The target was a GNAT family acetyltransferase from Planctomycetota: MSQIEATVYYLQMTAPPETAGRPLPEETRVERAIDPPVPFYRFLYHAIGGDYQWLSRRKLSDADLAVLLGDPRNELFVLYCQGVPAGMVEFDRRQPNEVEIVQFGLMPERIGQGLGRSLLEWTLARAWSYQPSRVWLHTCSLDHPAALPNYQKRGFTLYREERIQREP

The starting design was a 66-residue minibinder: MLSPEEQLAALRRFQEDIAEELEKTDSDVVTISLSGFSEDEREFLRAAAERGRNSGSYYSIEVRLR

Predicted structure:
């Protein structure tokens, strides 16, 4: 089984963005999923994550994942477009005074329609509503090549890189 | 054939081109020329862009190649 080298990029904002972004379209809504069933979370995670799935959730047993999803400081939000799941946002608020964006993405068929910029704006507005000292995330060189530049355009600053070996 | 270091370097240059194009437009589609990359770099970057086009992990910018 071959290993491949990847880089993990750590990005943060330490103040809210100064400019308003594009709002979500009227035919969409974001809803928090409280105590989501594991199969529902895995459906979103696999459908949105595709070939770039994050190991931290994929490798958990169903029992361990259910405990995590039941913690109210782990917040799952689902973007719906005309009643159909179109994207997800997941926050980890278990560390005081910070918000980690654990998952952020759209269903593949929704890419290129402007929803991502609007969802990111919604995500930042929600994250900063908790008044943290920072909002942070990590992404990897094997993820979508536009991810890093897109986050940097929105005001995230790269503050750490980490080289890793992983299975493809 | 690119080493892992050469792959990362090519990817970083590609991402810089994407960042530059993103500054020019509010479109969620950017077009990137590969003319400044070697043949091996082009092959690697085409594969990376295809993975992104076939995966919704993250969001929302479509990268087209020419």
């Amino acid at each position: 089984m071959s290993q491949i080298e990847a880089t993990v990029y750590y990005l943060q904002m330490t103040a809210p963005p100064e400019t308003a972004g594009r709002p979500l379209p009227e035919e969409t809504r974001v809803e928090r999923a409280i105590d989501p069933p594991v199969p529902f979370y895995r459906f979103l995670y696999h459908a949105i994550g595709g070939d770039y799935q994050w190991l931290s959730r994929r490798k958990l047993s169903d029992a361990d994942l259910a405990v995590l999803l039941g913690d109210p400081r782990n917040e799952l939000f689902v973007l719906y477009c005309q009643g159909v799941p179109a994207g997800m946002v997941e926050f980890d608020r278990r560390q005081p005074n910070e918000v980690e964006i654990v998952q952020f993405g759209l269903m593949p068929e929704r890419i290129g329609q402007g929803l991502g910029r609007s969802l990111l704006e919604w995500t930042l507005a929600r994250a900063w509503s908790y008044q943290p000292s920072r909002v942070w995330l990590h992404t990897c060189s094997l993820d979508h090549p536009a991810a890093l530049p897109n986050y940097q355009k929105r005001g995230f600053t790269l503050y750490r890189e980490e080289r890793i070996q992983r299975e493809p | 054939m690119l080493s892992p270091e050469e792959q990362l370097a090519a990817l970083r240059r590609f991402q810089e081109d994407i960042a530059e194009e993103l500054e020019k437009t509010d479109s969620d589609v950017v077009t990137i020329s590969l003319s400044g990359f070697s043949e091996d770099e082009r092959e690697f970057l085409r594969a990376a862009a295809e993975r992104g086009r076939n995966s919704g992990s993250y969001y929302s910018i479509e990268v087209r190649l020419r």

The binder's first helix lay against target P145, A146 and P149, the loop after it reached target R117 and K153, and a later loop ran past target Y52 and H144. All structures and changes in binding described here were predicted, not measured. Each variant was compared with its parent sequence, the best design up to that point.

The first variant was I18F+A49Y. Binder I18 had rested on target P145, A146 and P149, while A49 grazed target P145. Modeled against the target, the variant lost affinity. It could not be placed reliably, so crowding by the larger rings was only a possible explanation.

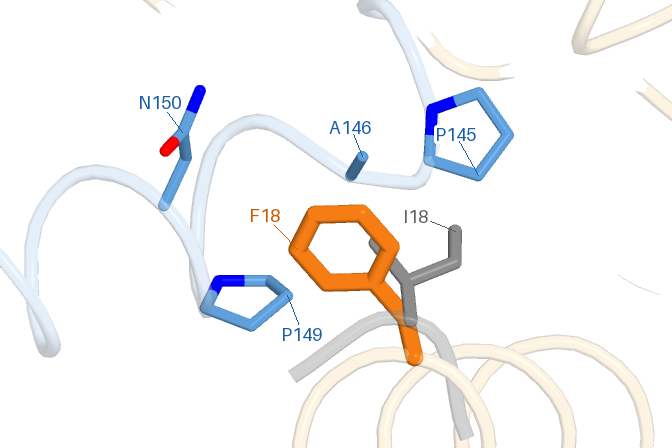
I18F near target P145, A146 and P149, with the old side chain gray, the new one orange and target residues blue. Throughout, dashed lines are the polar contacts of just the one model drawn; the discussion ignores those that don't recur across predictions.

R12E+D26N altered two residues that formed salt bridges, to target E161 and R117 respectively. With these changes applied, predicted binding was reduced. Both bridges disappeared, although N26 kept a backbone hydrogen bond to target R117. Lost charge pairing was the likely cost.

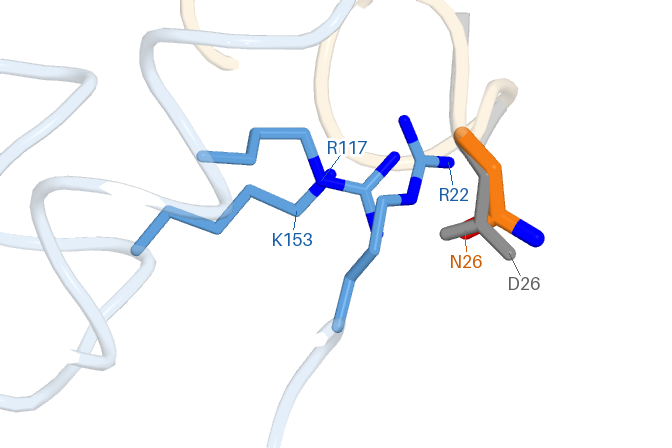
D26N beside target R22, R117 and K153.

P4S replaced a first-helix proline that touched target E5. Modeling suggested that the binder retained its affinity. Serine kept the contact and added a hydrogen bond, perhaps worth little in competition with water. The change was not kept.

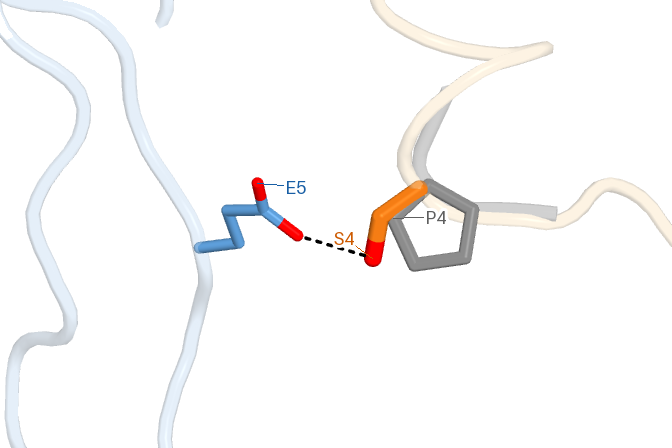
P4S beside target E5.

In Q15Y+L22Q, the original glutamine had hydrogen-bonded to the backbone of target P145, and the leucine had lain against target P149 and N150. According to the model, the pair likely diminished binding greatly. No dependable arrangement emerged, but losing both a polar anchor and a nonpolar contact may have unseated the helix.

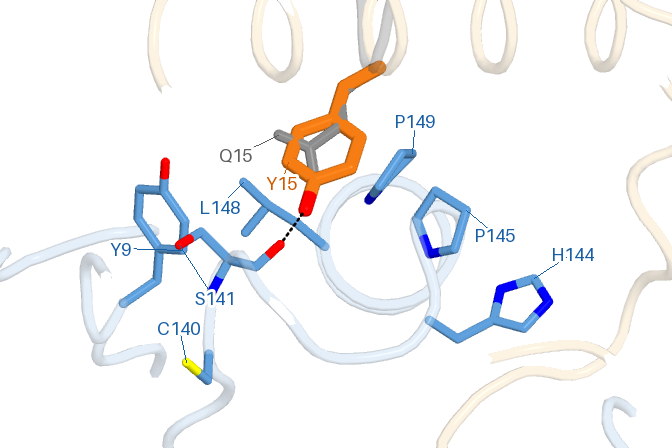
Q15Y among target H144, P145, L148 and P149.

L22R changed only the leucine facing target P149 and N150. Bearing this substitution, the binder was expected to bind less strongly. Its placement was uncertain, though arginine plausibly suited the proline surface poorly and brought a positive charge near target K153.

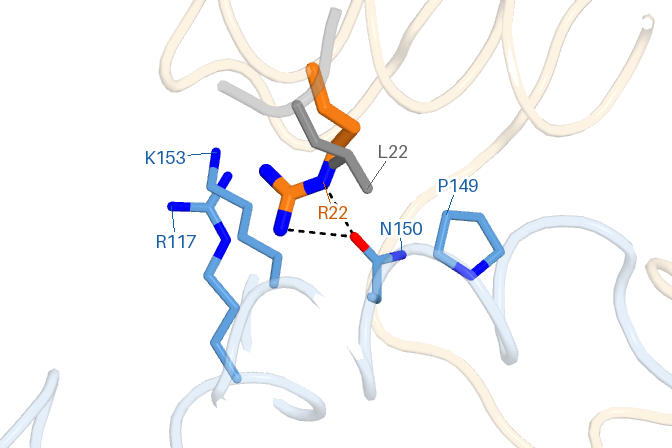
L22R near target P149, N150 and K153.

Y59S removed a loop aromatic that leaned on target H144 and A147. In the model, this variant seemed to bind more strongly than the parent sequence. Serine kept both contacts, while binder G56 and Y58 gained hydrogen bonds to the backbones of target I48 and V102. The smaller residue probably let the loop settle closer, and Y59S was carried forward.

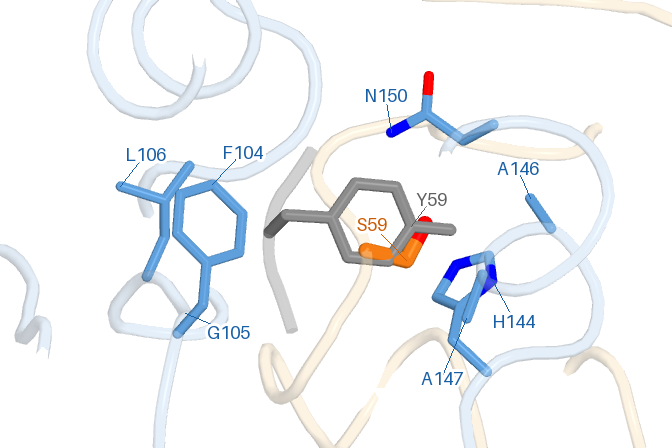
Y59S among target F104, H144 and A147.

S27D+V29Q changed residues that only brushed target R117 and G112, respectively. The computed result was no change in affinity. Binder Q29 hydrogen-bonded to the backbone of target G112, but D27 found no lasting partner. Neither change was kept.

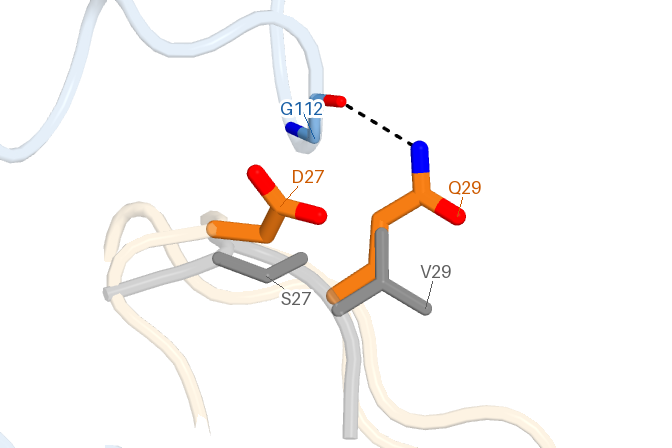
V29Q and S27D with target G112.

Y58N+S60A returned to the later loop. Binder Y58 had contacted target W54, Q103, T139 and Y151, and S60 had touched target G116. With both changes applied, predicted binding was enhanced. N58 preserved a backbone pairing with target F104 and hydrogen-bonded to target T139, D143 and Y151, while A60 met target F104 and G116. An amide, able to donate and accept hydrogen bonds, apparently suited this polar pocket, although either change could have contributed. Both entered the parent sequence.

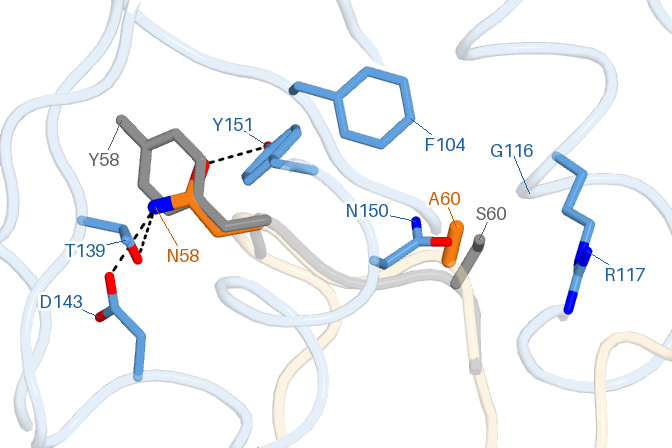
Y58N and S60A among target F104, G116, T139, D143 and Y151.

S57A replaced a serine that touched target G49 and paired backbones with target I48. Modeling suggested that affinity was retained. Alanine made only glancing contacts, and binder N58 lost its bond to target T139, so the contacts did not explain the tolerance. The parent sequence stood.

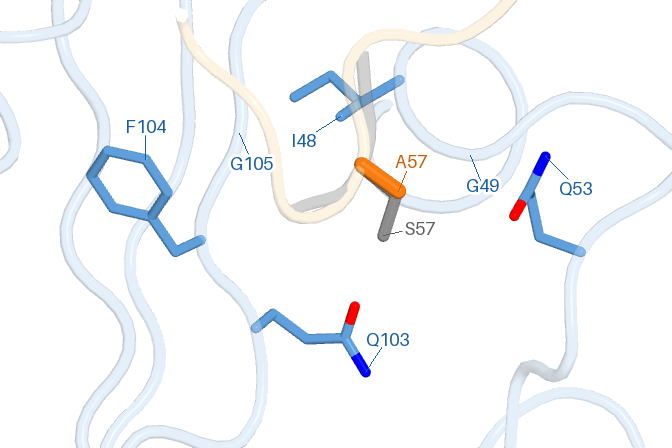
S57A near target I48, G49 and F104.

I18M+D28R changed the isoleucine on target P145, A146 and P149, together with an aspartate that bridged to target R22 and R117 and bonded to the backbone of target G114 through G116. By the model's account, binding likely fell sharply. The binder shifted, M18 lacked the contact with target P145, and R28 lay near target R22. Charge repulsion and poorer helix packing could both have contributed.

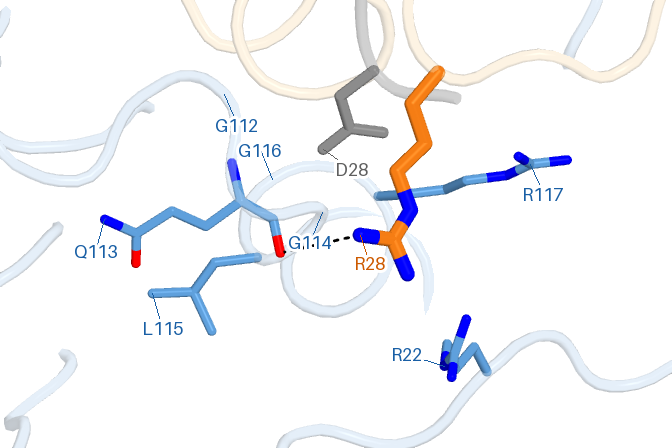
D28R near target R22, G114 and R117.

G52A+S57I altered a second-helix glycine that skimmed target I111, H144 and P145, and the serine beside target I48 and G49. Bearing these substitutions, the binder bound with unchanged predicted strength. A52 rested on target H144 and P145, and I57 on target I48, G49, Y52 and L55. Lost hydrogen bonds, including one from binder S55 to target Q53, may have offset the added packing. The pair was not kept.

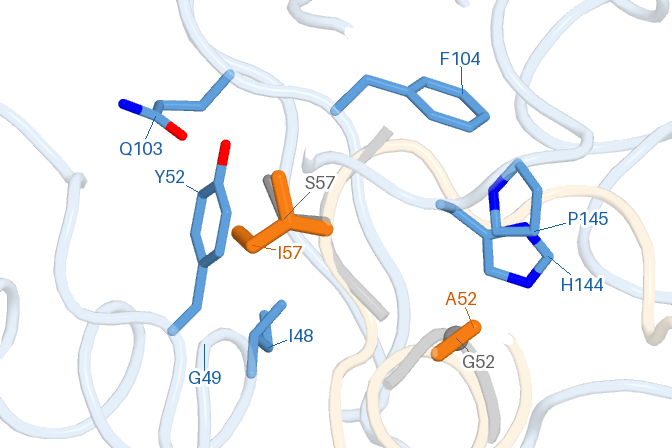
S57I and G52A with target I48, Y52, H144 and P145.

D28P+S57I combined the same serine replacement with removal of the aspartate paired with target R22 and R117. This variant appeared in the model to bind more strongly than the parent sequence. P28 lay along target G112, Q113 and G114, I57 packed as before, and binder D26 gained salt bridges to target R117 and K153. Proline may have stiffened its loop and positioned D26, but it was never tested alone. Both changes were carried forward.

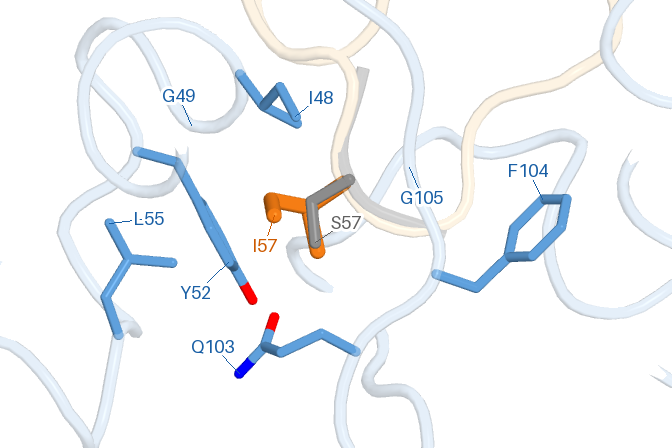
S57I among target I48, G49, Y52 and L55.

G56E added a side chain where the binder backbone hydrogen-bonded to the backbones of target I48 and L106. The computed result was a large loss in affinity. Glutamate bonded to target Y45 and S56, but the binder moved and its I57 left target I48 and G49. The original fit probably depended on glycine's small size and flexibility.

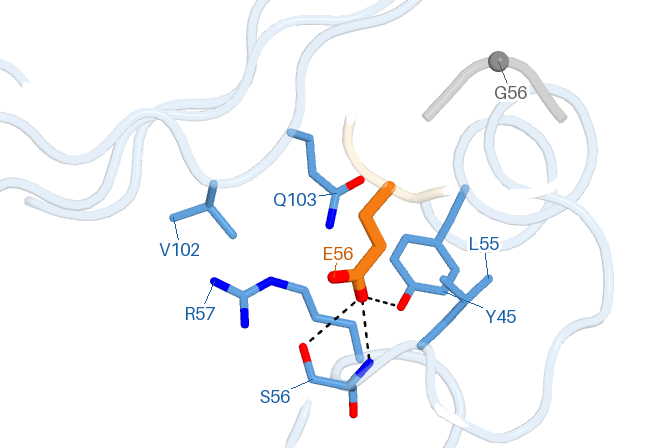
G56E near target Y45, L55 and S56, with the old binder superimposed on the new pose.

F14V replaced a first-helix ring that rested on target P145. With this change applied, predicted binding was greatly reduced. Valine scarcely reached the proline, the binder shifted, and its D26 lost the bridge to target R117. Aromatic rings pack well on proline, and this one presumably helped orient the helix.

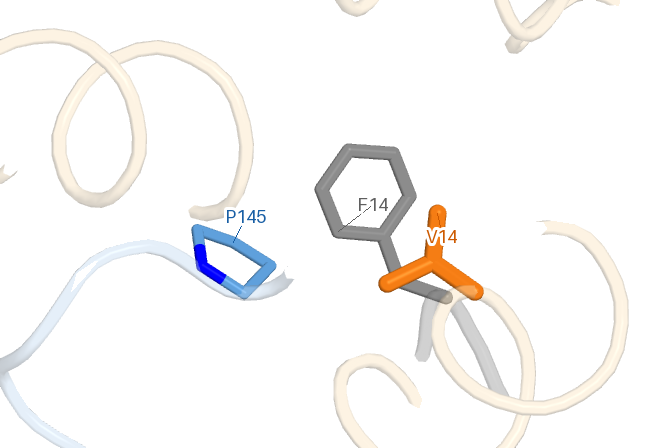
F14V beside target P145.

F14I put a somewhat longer branched residue in place of the same ring on target P145. Modeling suggested that the binder lost much of its affinity. Isoleucine also made little contact, and the binder moved, breaking the bond from its Q15 to target P145. Hydrophobicity alone seemed insufficient.

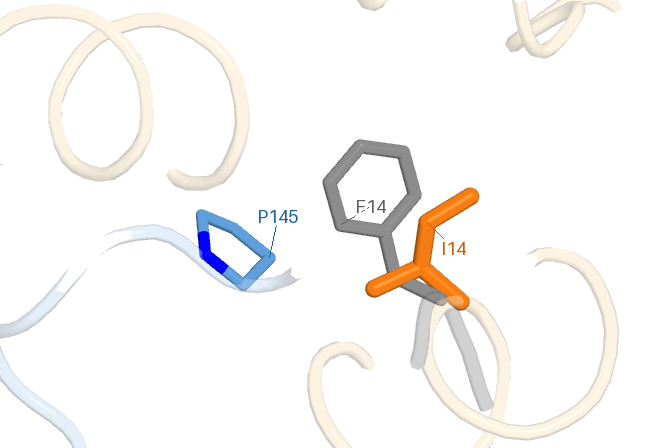
F14I beside target P145.

N58Y restored tyrosine where asparagine bonded to target T139, D143 and Y151. The model indicated that this likely diminished binding. Tyrosine lay against target I48 and I111 instead, and binder I57 lost contact with target I48 and Y52. This single reversal supported a benefit from N58 itself, probably through its compact polar fit.

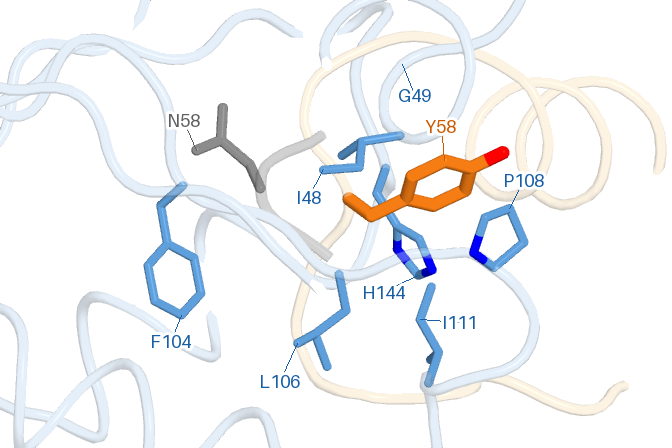
N58Y near target I48, F104 and I111.

In E23Q+R51Y, the glutamate had hardly reached target K153, whereas the second-helix arginine had touched target L142 and bonded to its backbone. Bearing both substitutions, the binder was expected to bind less strongly. Y51 turned to target D51 and Y52, perhaps a poor exchange, although removing a negative charge near target K153 could also have mattered.

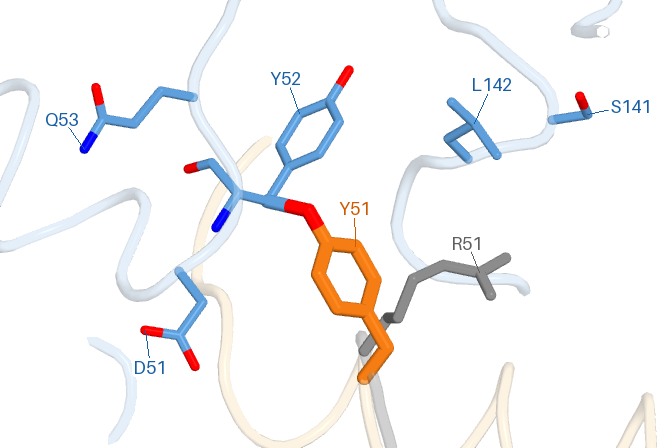
R51Y with target D51, Y52 and L142.

L11I+F14L changed helix residues resting on target S141 and P145, respectively. In the model, the variant seemed to bind less strongly than the parent sequence. Both contacts survived, but binder Q15 and R51 lost their bonds to the target backbone. Altered side-chain shapes may have disturbed the seating of the helices.

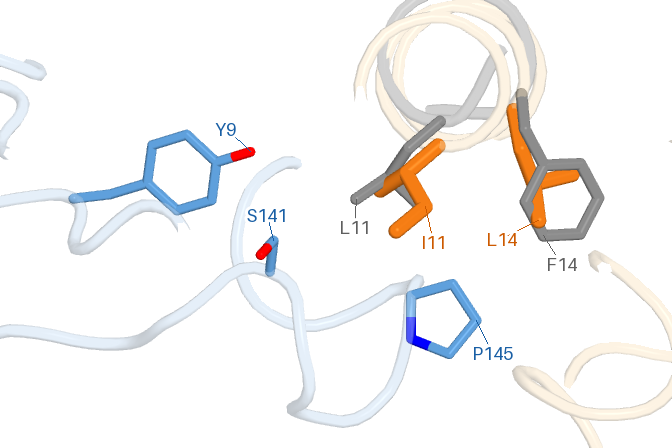
L11I and F14L near target Y9, S141 and P145.

The best design carried D28P+S57I+Y58N+Y59S+S60A, with a confidently modeled interface and far stronger predicted binding than the start: MLSPEEQLAALRRFQEDIAEELEKTDSPVVTISLSGFSEDEREFLRAAAERGRNSGINSAIEVRLR

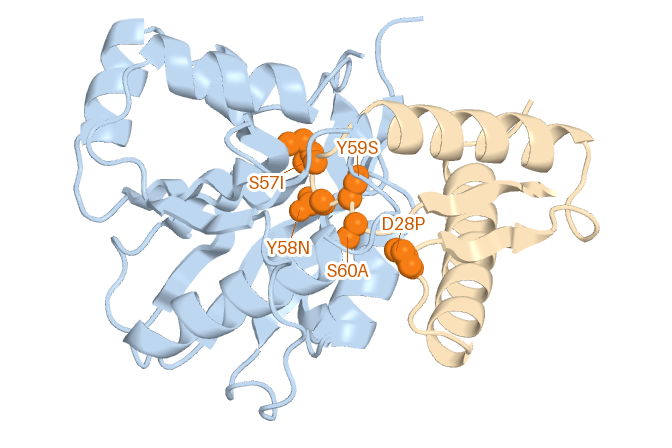
The final complex, with the target pale blue, the binder pale orange and the changed side chains as orange spheres.

The predictions favored a binder whose first helix covered the target surface around P145 and P149 with aromatic F14 and aliphatic I18 and L22. They also favored keeping the polar contacts around it, though these were changed only in pairs: binder Q15 and R51 on the target backbone, basic R12 opposite target E161, and acidic D26 between target R117 and K153. Binder P28 and nonpolar I57 were favored together. The later loop fared best with glycine at 56, a hydrogen-bonding amide at 58 and small residues at 59 and 60. The binder changes to avoid were valine or isoleucine at 14, arginine at 22 and possibly 28, glutamate at 56, and tyrosine at 58 or 59.